# Substitutions in a minibinder against a Rubrivivax DUF4936 family protein

Target, a DUF4936 family protein from Rubrivivax: MRRYVYYRVAEGEVGACAEAARAVIASLPFGVELLRRPETRDGLATLMEVHQAPDEDAATDAEARLAAALAPWIVGKRHVERFVPL

Starting minibinder, 85 residues: SIEEKLAEIERLSEEEAARRFRELLAEAVRESPPLIAEAFNILYRVFRGAGDIRRAARKARRVVEVFSGEEYREEFEEAMRRLRQ

Structure prediction before any mutation:
Amino acid sequence: MRRYVYYRVAEGEVGACAEAARAVIASLPFGVELLRRPETRDGLATLMEVHQAPDEDAATDAEARLAAALAPWIVGKRHVERFVPL
Amino acid sequence: SIEEKLAEIERLSEEEAARRFRELLAEAVRESPPLIAEAFNILYRVFRGAGDIRRAARKARRVVEVFSGEEYREEFEEAMRRLRQ
């Protein structure tokens, strides 16, 4: 299962936010790719996490940990889109 | 409370804030949910290098606020269950 998680972060805080995200990601039992949209809008960058979660329990654990660690930087909310292979 | 301790840290000099935040981390490891302790440790690490622990304390209040809401309650409870194994 793949989860696509995106949210906005103030442009000046993207570095610190990414550092926090990578710290959590490094401890996960599966891969999470961290991306940024190239455009900023109104001083906000959009970040994207692409989760390669093996099952729902792993995905739920990772989401809780990332939501907690990144809450201080997120403007608005985390938007989660779930996809499975065809 | 954790909120009161975080507010205290924000009013301190940077050197005293760093010392007090480390004490708060030790308390959080013993007494707080593991997700909150993890988030606090990450904030400390991120801002320790920048010499801006008072900013880490301000951001830590946001972590407490998010975990007081219902949005992440189910994910939080699941993570706590896993950590007890």
């Amino acid at each position: 299962m793949r989860r696509y998680v995106y949210y906005r972060v103030a442009e000046g805080e993207v570095g610190a936010c990414a550092e926090a995200a990578r710290a959590v990601i490094a401890s996960l039992p599966f891969g999470v790719e961290l991306l940024r949209r190239p455009e900023t809008r109104d001083g906000l960058a959009t970040l994207m996490e692409v989760h390669q979660a093996p099952d729902e329990d792993a995905a739920t654990d990772a989401e809780a940990r990332l939501a907690a660690a990144l809450a201080p930087w997120i403007v608005g909310k985390r938007h989660v889109e779930r996809f499975v292979p065809l | 409370s954790i909120e009161e301790k975080l507010a205290e840290i924000e009013r301190l000099s940077e050197e005293e804030a760093a010392r007090r935040f480390r004490e708060l981390l030790a308390e959080a490891v013993r007494e707080s949910p593991p997700l909150i302790a993890e988030a606090f440790n990450i904030l400390y690490r991120v801002f320790r290098g920048a010499g801006d622990i008072r900013r880490a304390a301000r951001k830590a209040r946001r972590v407490v606020e998010v975990f007081s809401g219902e949005e992440y309650r189910e994910e939080f409870e699941e993570a706590m269950r896993r950590l007890r194994q």

The site is a helical, alanine-rich surface of the target. One stretch supplies A16, A20 and A23 beside the acidic E13 and E19, and another supplies A64, R65, A68, A71, P72 and W73. The starting binder covers this surface with helices 3 and 4, while its helix 5 reaches target D57, T60 and A67.

All structures and outcomes here come from computation rather than experiment. Each mutant is made from the best design so far and ranked against it, and every substitution is in the binder.

## Mutant 1: K59->W and R62->Y

What happens when two basic residues on helix 4 become aromatic?

Result: The mutant ranks far lower, and the starting design stays. Binder K59 forms a salt bridge with target E13, hydrogen-bonds to the backbone of P72 and rests against P72 and W73, while binder R62 lies against target A71 and P72. The mutant cannot be placed reliably on the target. Lost charge or added bulk may be responsible, but the two substitutions are not separated.

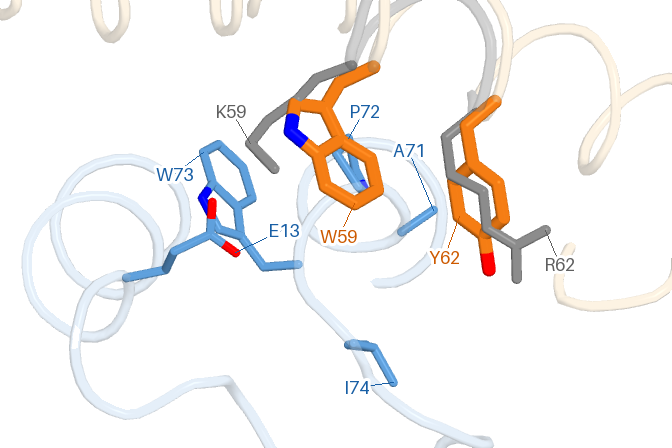
K59->W and R62->Y laid onto the earlier pose, with old side chains gray, new ones orange, and target E13, A71, P72, W73 and I74 blue. Each close-up shows one of several predicted models, with close polar atoms joined by dashes; some don't hold up in repeat predictions, and the text doesn't count them.

## Mutant 2: S32->Q

How does glutamine compare with serine in a binder loop?

Result: It ranks higher, and S32->Q is carried forward. Neither residue makes a lasting contact with the target, so the contacts do not explain the gain. An effect on the loop's shape is possible.

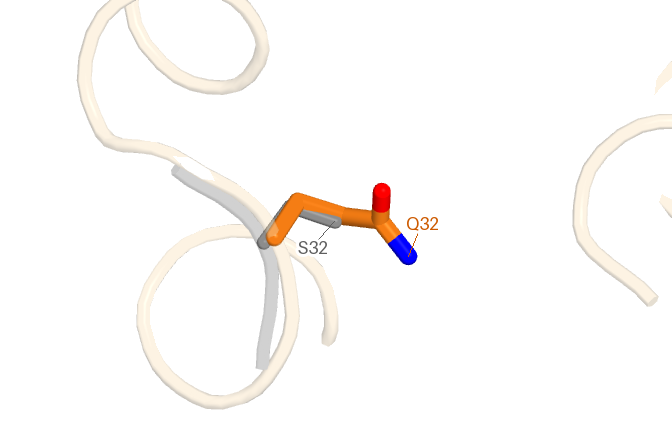
S32->Q, with no target residue near enough to draw.

## Mutant 3: E75->D

What follows from shortening an acidic side chain on helix 5?

Result: The design ranks lower, so E75 stays. Binder E75 leans on target T60, whereas aspartate finds no steady partner, and binder L43 also loses touch with target P72. Since the charge is unchanged, the shorter reach is the likelier cause.

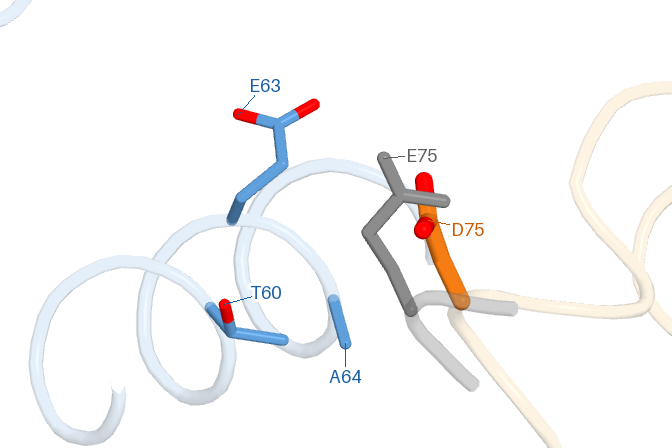
E75->D beside target T60, E63 and A64.

## Mutant 4: E38->W and A39->F

How do two neighboring aromatic residues fare on helix 3?

Result: The pair ranks far lower and is dropped. Binder E38 forms a salt bridge with target R65, and binder A39 sits by target A68. With the rings in place, no dependable pose emerges. The mutant removes a charge pair and probably crowds a spot where the helices approach closely, though neither substitution can be blamed alone.

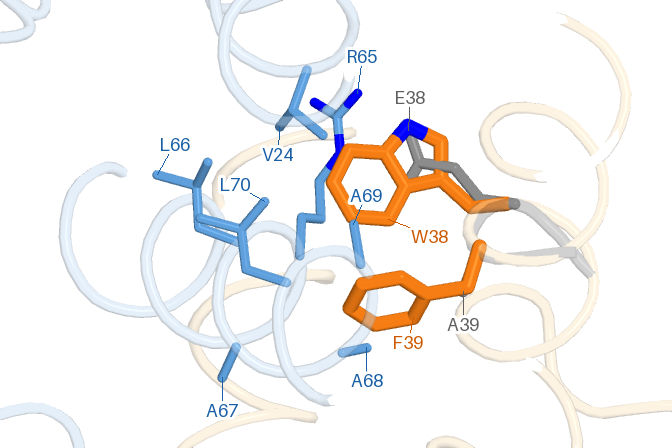
E38->W and A39->F laid onto the earlier pose, near target residues including V24, R65, A68 and A69.

## Mutant 5: A50->R

What does arginine do in place of alanine on helix 3?

Result: This mutant ranks higher and becomes the best design so far. Alanine has no steady hold on the target, but arginine lies against target A16 and forms a salt bridge with E19. Its long hydrocarbon stem and positive tip seem well matched to a small nonpolar residue beside an acid. The gain comes even though binder R82 no longer rests on target D57.

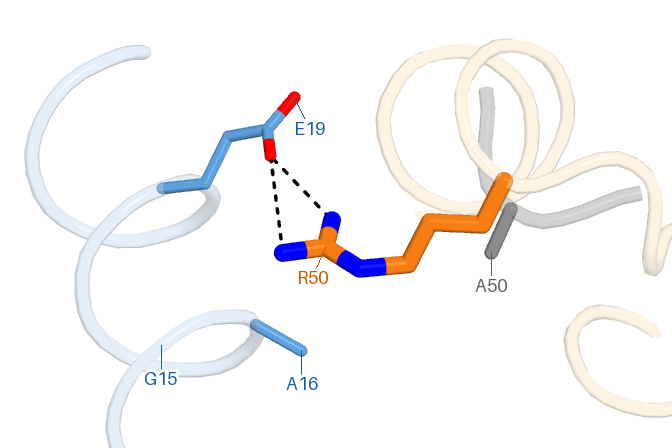
A50->R beside target G15, A16 and E19.

## Mutant 6: V46->R and K59->F

What happens when helix 3 gains a positive charge and helix 4 trades one for a ring?

Result: The combination ranks far lower, and neither substitution is kept. Binder V46 nestles among target A16, E19 and A20, while binder K59 pairs with target E13 and lies along P72 and W73. The mutant has no trustworthy pose. Burying a charge at 46 and losing the salt bridge at 59 are both plausible causes.

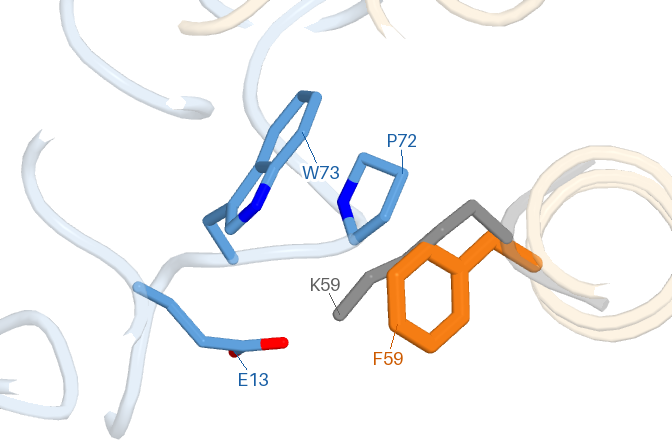
K59->F laid onto the earlier pose, beside target E13, P72 and W73.

## Mutant 7: A26->R and R50->I

How does the design respond to arginine on helix 2 together with isoleucine on helix 3?

Result: It ranks lower, and both are discarded. Binder position 26 has no steady target contact with either residue. At 50, isoleucine only grazes target A16 and cannot replace the salt bridge to E19. That loss is the likelier explanation, although it is not isolated, and a contact gained between binder A39 and target A68 does not rescue the mutant.

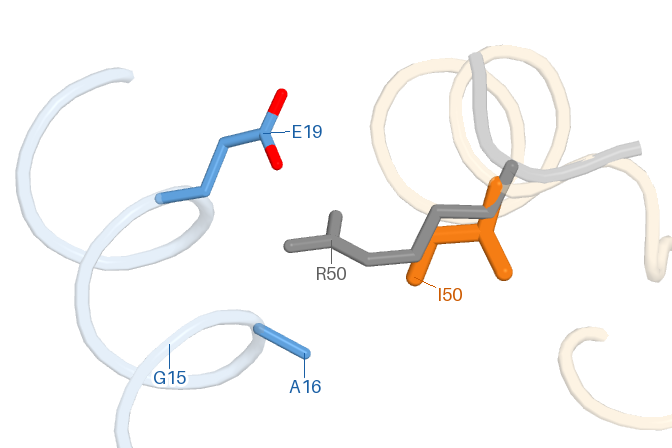
R50->I beside target G15, A16 and E19.

## Mutant 8: R11->G

What is the effect of removing a side chain from helix 1?

Result: The ranking is about the same, and R11 stays. Neither residue engages the target. Elsewhere, binder R55 gains a salt bridge to target E13, with no evident benefit.

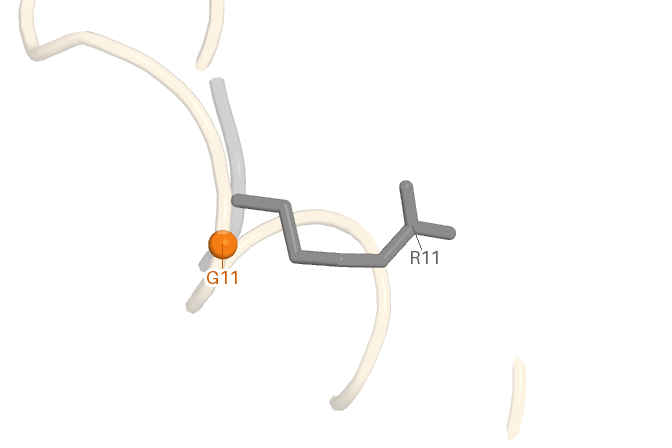
R11->G, with no target residue close enough to show.

## Mutant 9: R62->L and F76->L

How do leucines fare at these positions on helices 4 and 5?

Result: Together they rank far lower and are not kept. Binder R62 rests on target P72, and binder F76 only brushes target A64. The mutant cannot be positioned with confidence. Leucine may fit poorly against the proline, or F76 may support the binder's own fold, but the pair leaves this unresolved.

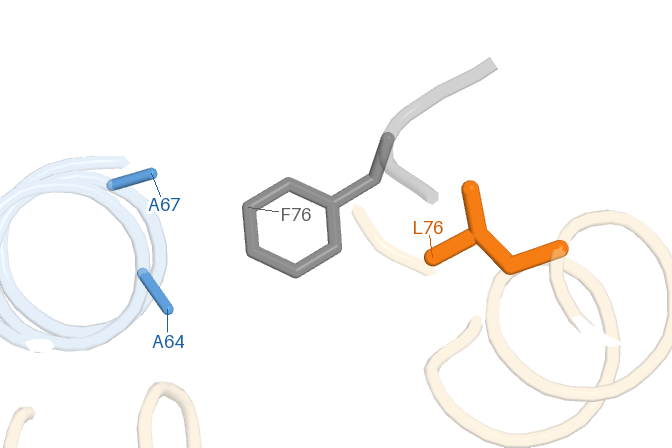
F76->L laid onto the earlier pose, near target A64 and A67.

## Mutant 10: I36->L

What comes of exchanging isoleucine for its isomer on helix 3?

Result: The mutant ranks about level, so I36 remains. Neither side chain has a steady partner on the target, and the exchange preserves size and nonpolar character. The salt bridge from binder R55 to target E13 again appears without lifting the rank.

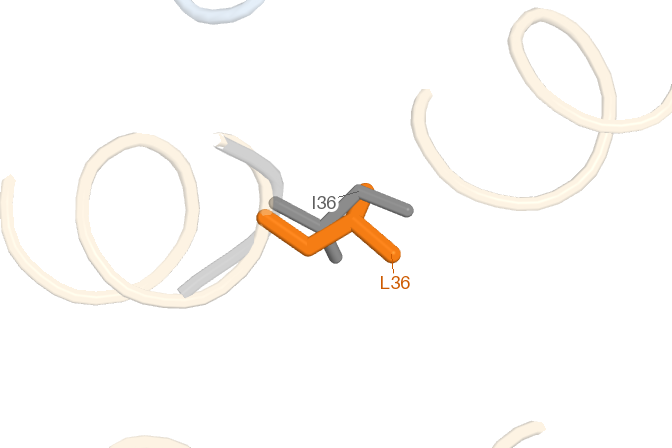
I36->L, with no target residue within drawing range.

## Mutant 11: F76->Y

How does adding a hydroxyl to this helix 5 ring affect the design?

Result: Its rank is essentially unchanged, and F76 is retained. The light touch of phenylalanine on target A64 gives way to no steady contact, which suggests that this touch matters little. Binder R82 regains its contact with target D57, including a hydrogen bond to that residue's backbone, to no clear advantage.

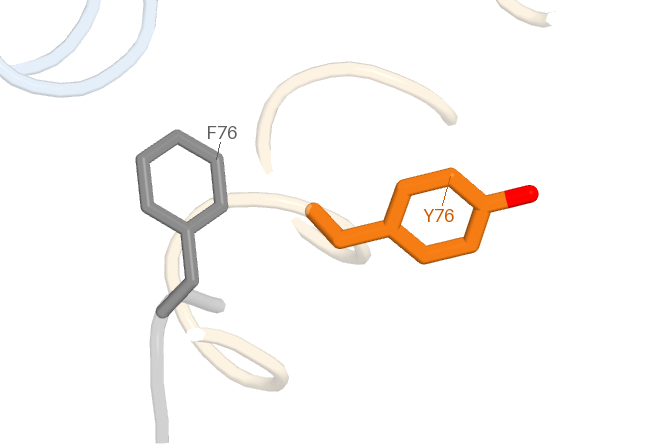
F76->Y with the old binder laid onto the new pose and no target residue near enough to draw.

## Mutant 12: M80->Y

What happens when methionine on helix 5 becomes tyrosine?

Result: The two designs rank about equally, and M80 stays. Neither residue holds a contact with the target, so the ring appears to add nothing to the interface. Binder L43 loses its contact with target P72 at no apparent cost.

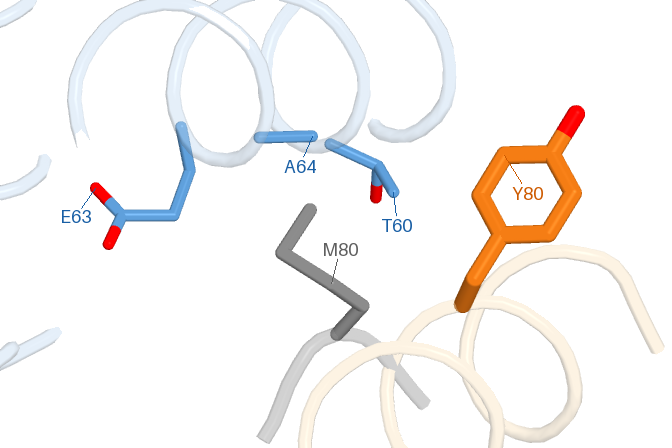
M80->Y near target T60, E63 and A64.

## Mutant 13: K59->E

What does reversing this charge on helix 4 do?

Result: The reversal ranks far lower, so K59 stays. Lysine offers a positive tip to target E13 and a hydrocarbon stem to P72 and W73, whereas the glutamate mutant has no reliable pose. Repulsion from target E13 is a likely factor. Loss of the lysine's combined charge and reach would also fit mutants 1 and 6, but here position 59 is tested alone.

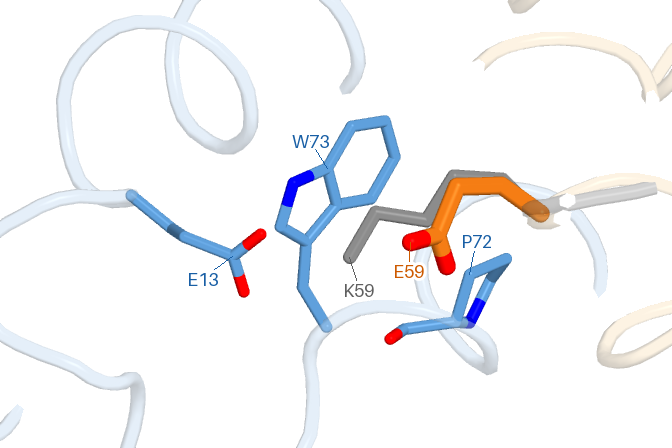
K59->E laid onto the earlier pose, beside target E13, P72 and W73.

## Mutant 14: F67->E

How does an acid fare in place of phenylalanine on helix 4?

Result: It ranks far lower and is rejected. Binder F67 covers target A68, and with glutamate there the complex cannot be modelled confidently. An alanine methyl group offers nothing to a carboxylate, so the substitution probably trades nonpolar packing for a charge that is costly to take out of water.

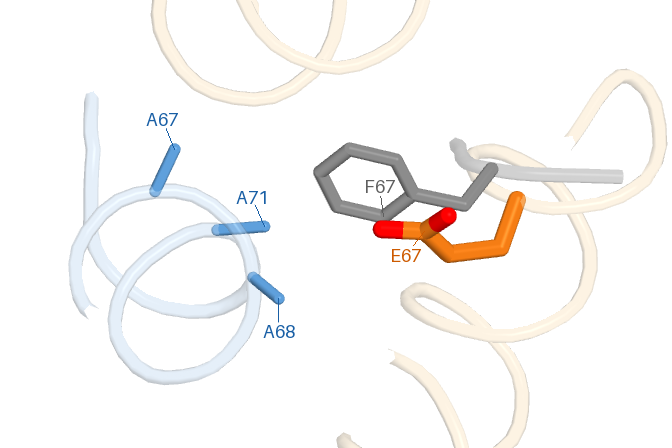
F67->E laid onto the earlier pose, beside target A67, A68 and A71.

## Mutant 15: F40->I

What follows when a ring on helix 3 becomes a branched aliphatic side chain?

Result: The ranking hardly moves, and F40 is kept. Neither residue makes steady contact with the target, and another nonpolar side chain seems to be tolerated here. Binder A39 picks up contact with target A68 without a clear gain.

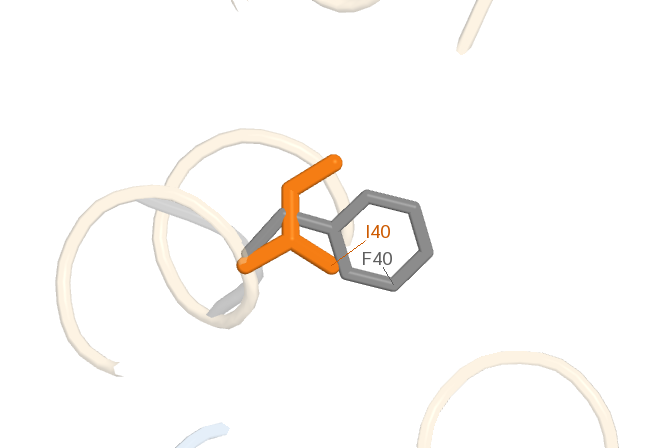
F40->I, with no target residue close enough to appear.

## Mutant 16: V46->F

How does a larger nonpolar residue compare with valine on helix 3?

Result: Phenylalanine ranks lower, so V46 stays. Valine touches target A16, E19 and A20, but the ring misses A20, and binder R50 loses its contact with target A16. Contacts gained elsewhere, from binder A39 and V63 to target A68 and from binder R62 to target A71, do not make up the difference. The ring is probably too large to sit where valine does.

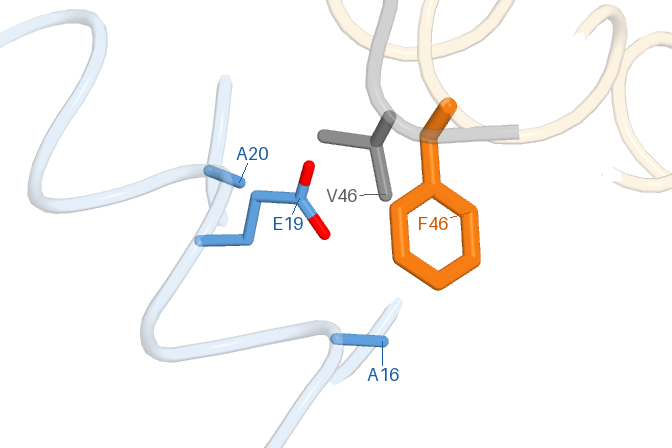
V46->F beside target A16, E19 and A20.

## Mutant 17: V46->R

What does arginine do at the same position, as the only substitution?

Result: This mutant ranks far lower and is set aside. Valine's fit against target A16, E19 and A20 gives way to no credible pose, even with an acid nearby as a possible partner. Taken with mutant 16, this suggests a tight space that suits a compact, uncharged residue. V46->R could therefore be enough to account for mutant 6.

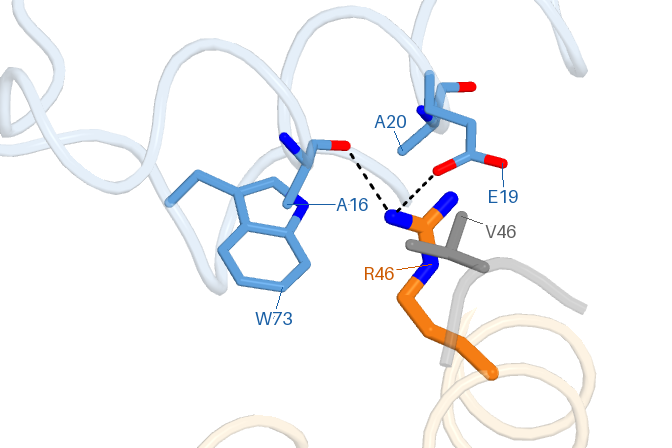
V46->R near target A16, E19, A20 and W73.

## Mutant 18: A26->E and R55->E

How does the design respond to glutamates on helices 2 and 4?

Result: It ranks higher, and both substitutions are carried forward. Binder position 26 has no steady target contact before or after. Binder R55, although paired with target E13 in the starting design, has no lasting contact in the best design so far, and E55 puts a like charge near that acid. Binder L43 also loses contact with target P72. These contacts do not explain the gain, and neither substitution can be credited alone.

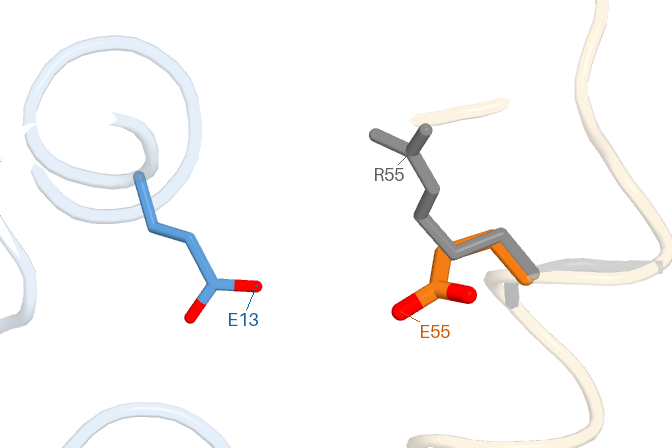
R55->E beside target E13.

## The final design

The overall best is mutant 18, which carries S32->Q, A50->R, A26->E and R55->E. It ranks far higher than the starting design, and its interface is predicted with confidence.

Final sequence: SIEEKLAEIERLSEEEAARRFRELLEEAVREQPPLIAEAFNILYRVFRGRGDIREAARKARRVVEVFSGEEYREEFEEAMRRLRQ

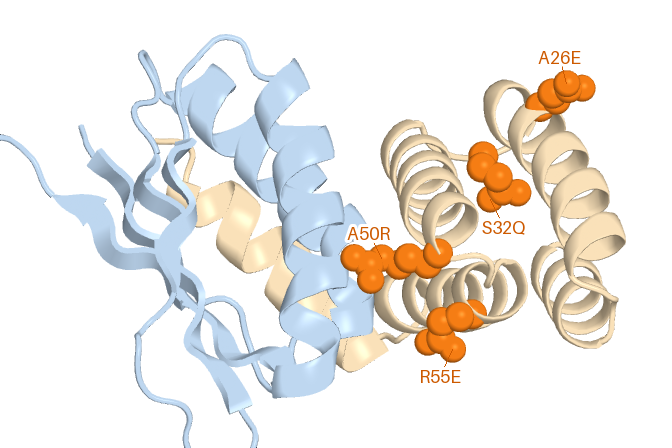
The whole final complex, with the target pale blue, the binder pale orange and side chains that differ from the start as orange spheres.

## What this target wants from a binder

The predictions favor a closely fitted nonpolar face on helices 3 and 4. On helix 3, binder L35, A39 and I42 meet target alanines, while binder L43 and F47 meet target W73. Binder position 46 does best with compact valine among the residues tried. On helix 4, binder R62 and V63 meet target P72, binder V66 meets target A71, and binder F67 supplies a nonpolar cover for target A68. Several of these positions are never varied alone, so their roles rest mainly on the modelled contacts.

Around that face, the predictions favor long charged side chains that reach an opposite charge: binder K59 for target E13 and binder R50 for target E19, each also resting on nonpolar surface. Binder E38 pairs with target R65, though it is never tested alone. Charge matching is not a complete guide, since the final design tolerates binder E55 near target E13.

The changes to avoid, by these predictions, are bulky residues at binder position 46, acids at 59 or 67, and a shorter acid at 75. Paired aromatics at 38 and 39 or at 59 and 62 also rank far lower, as do paired leucines at 62 and 76. Substitutions at positions without steady target contact often leave the ranking unchanged, but S32->Q shows that one can still improve predicted binding.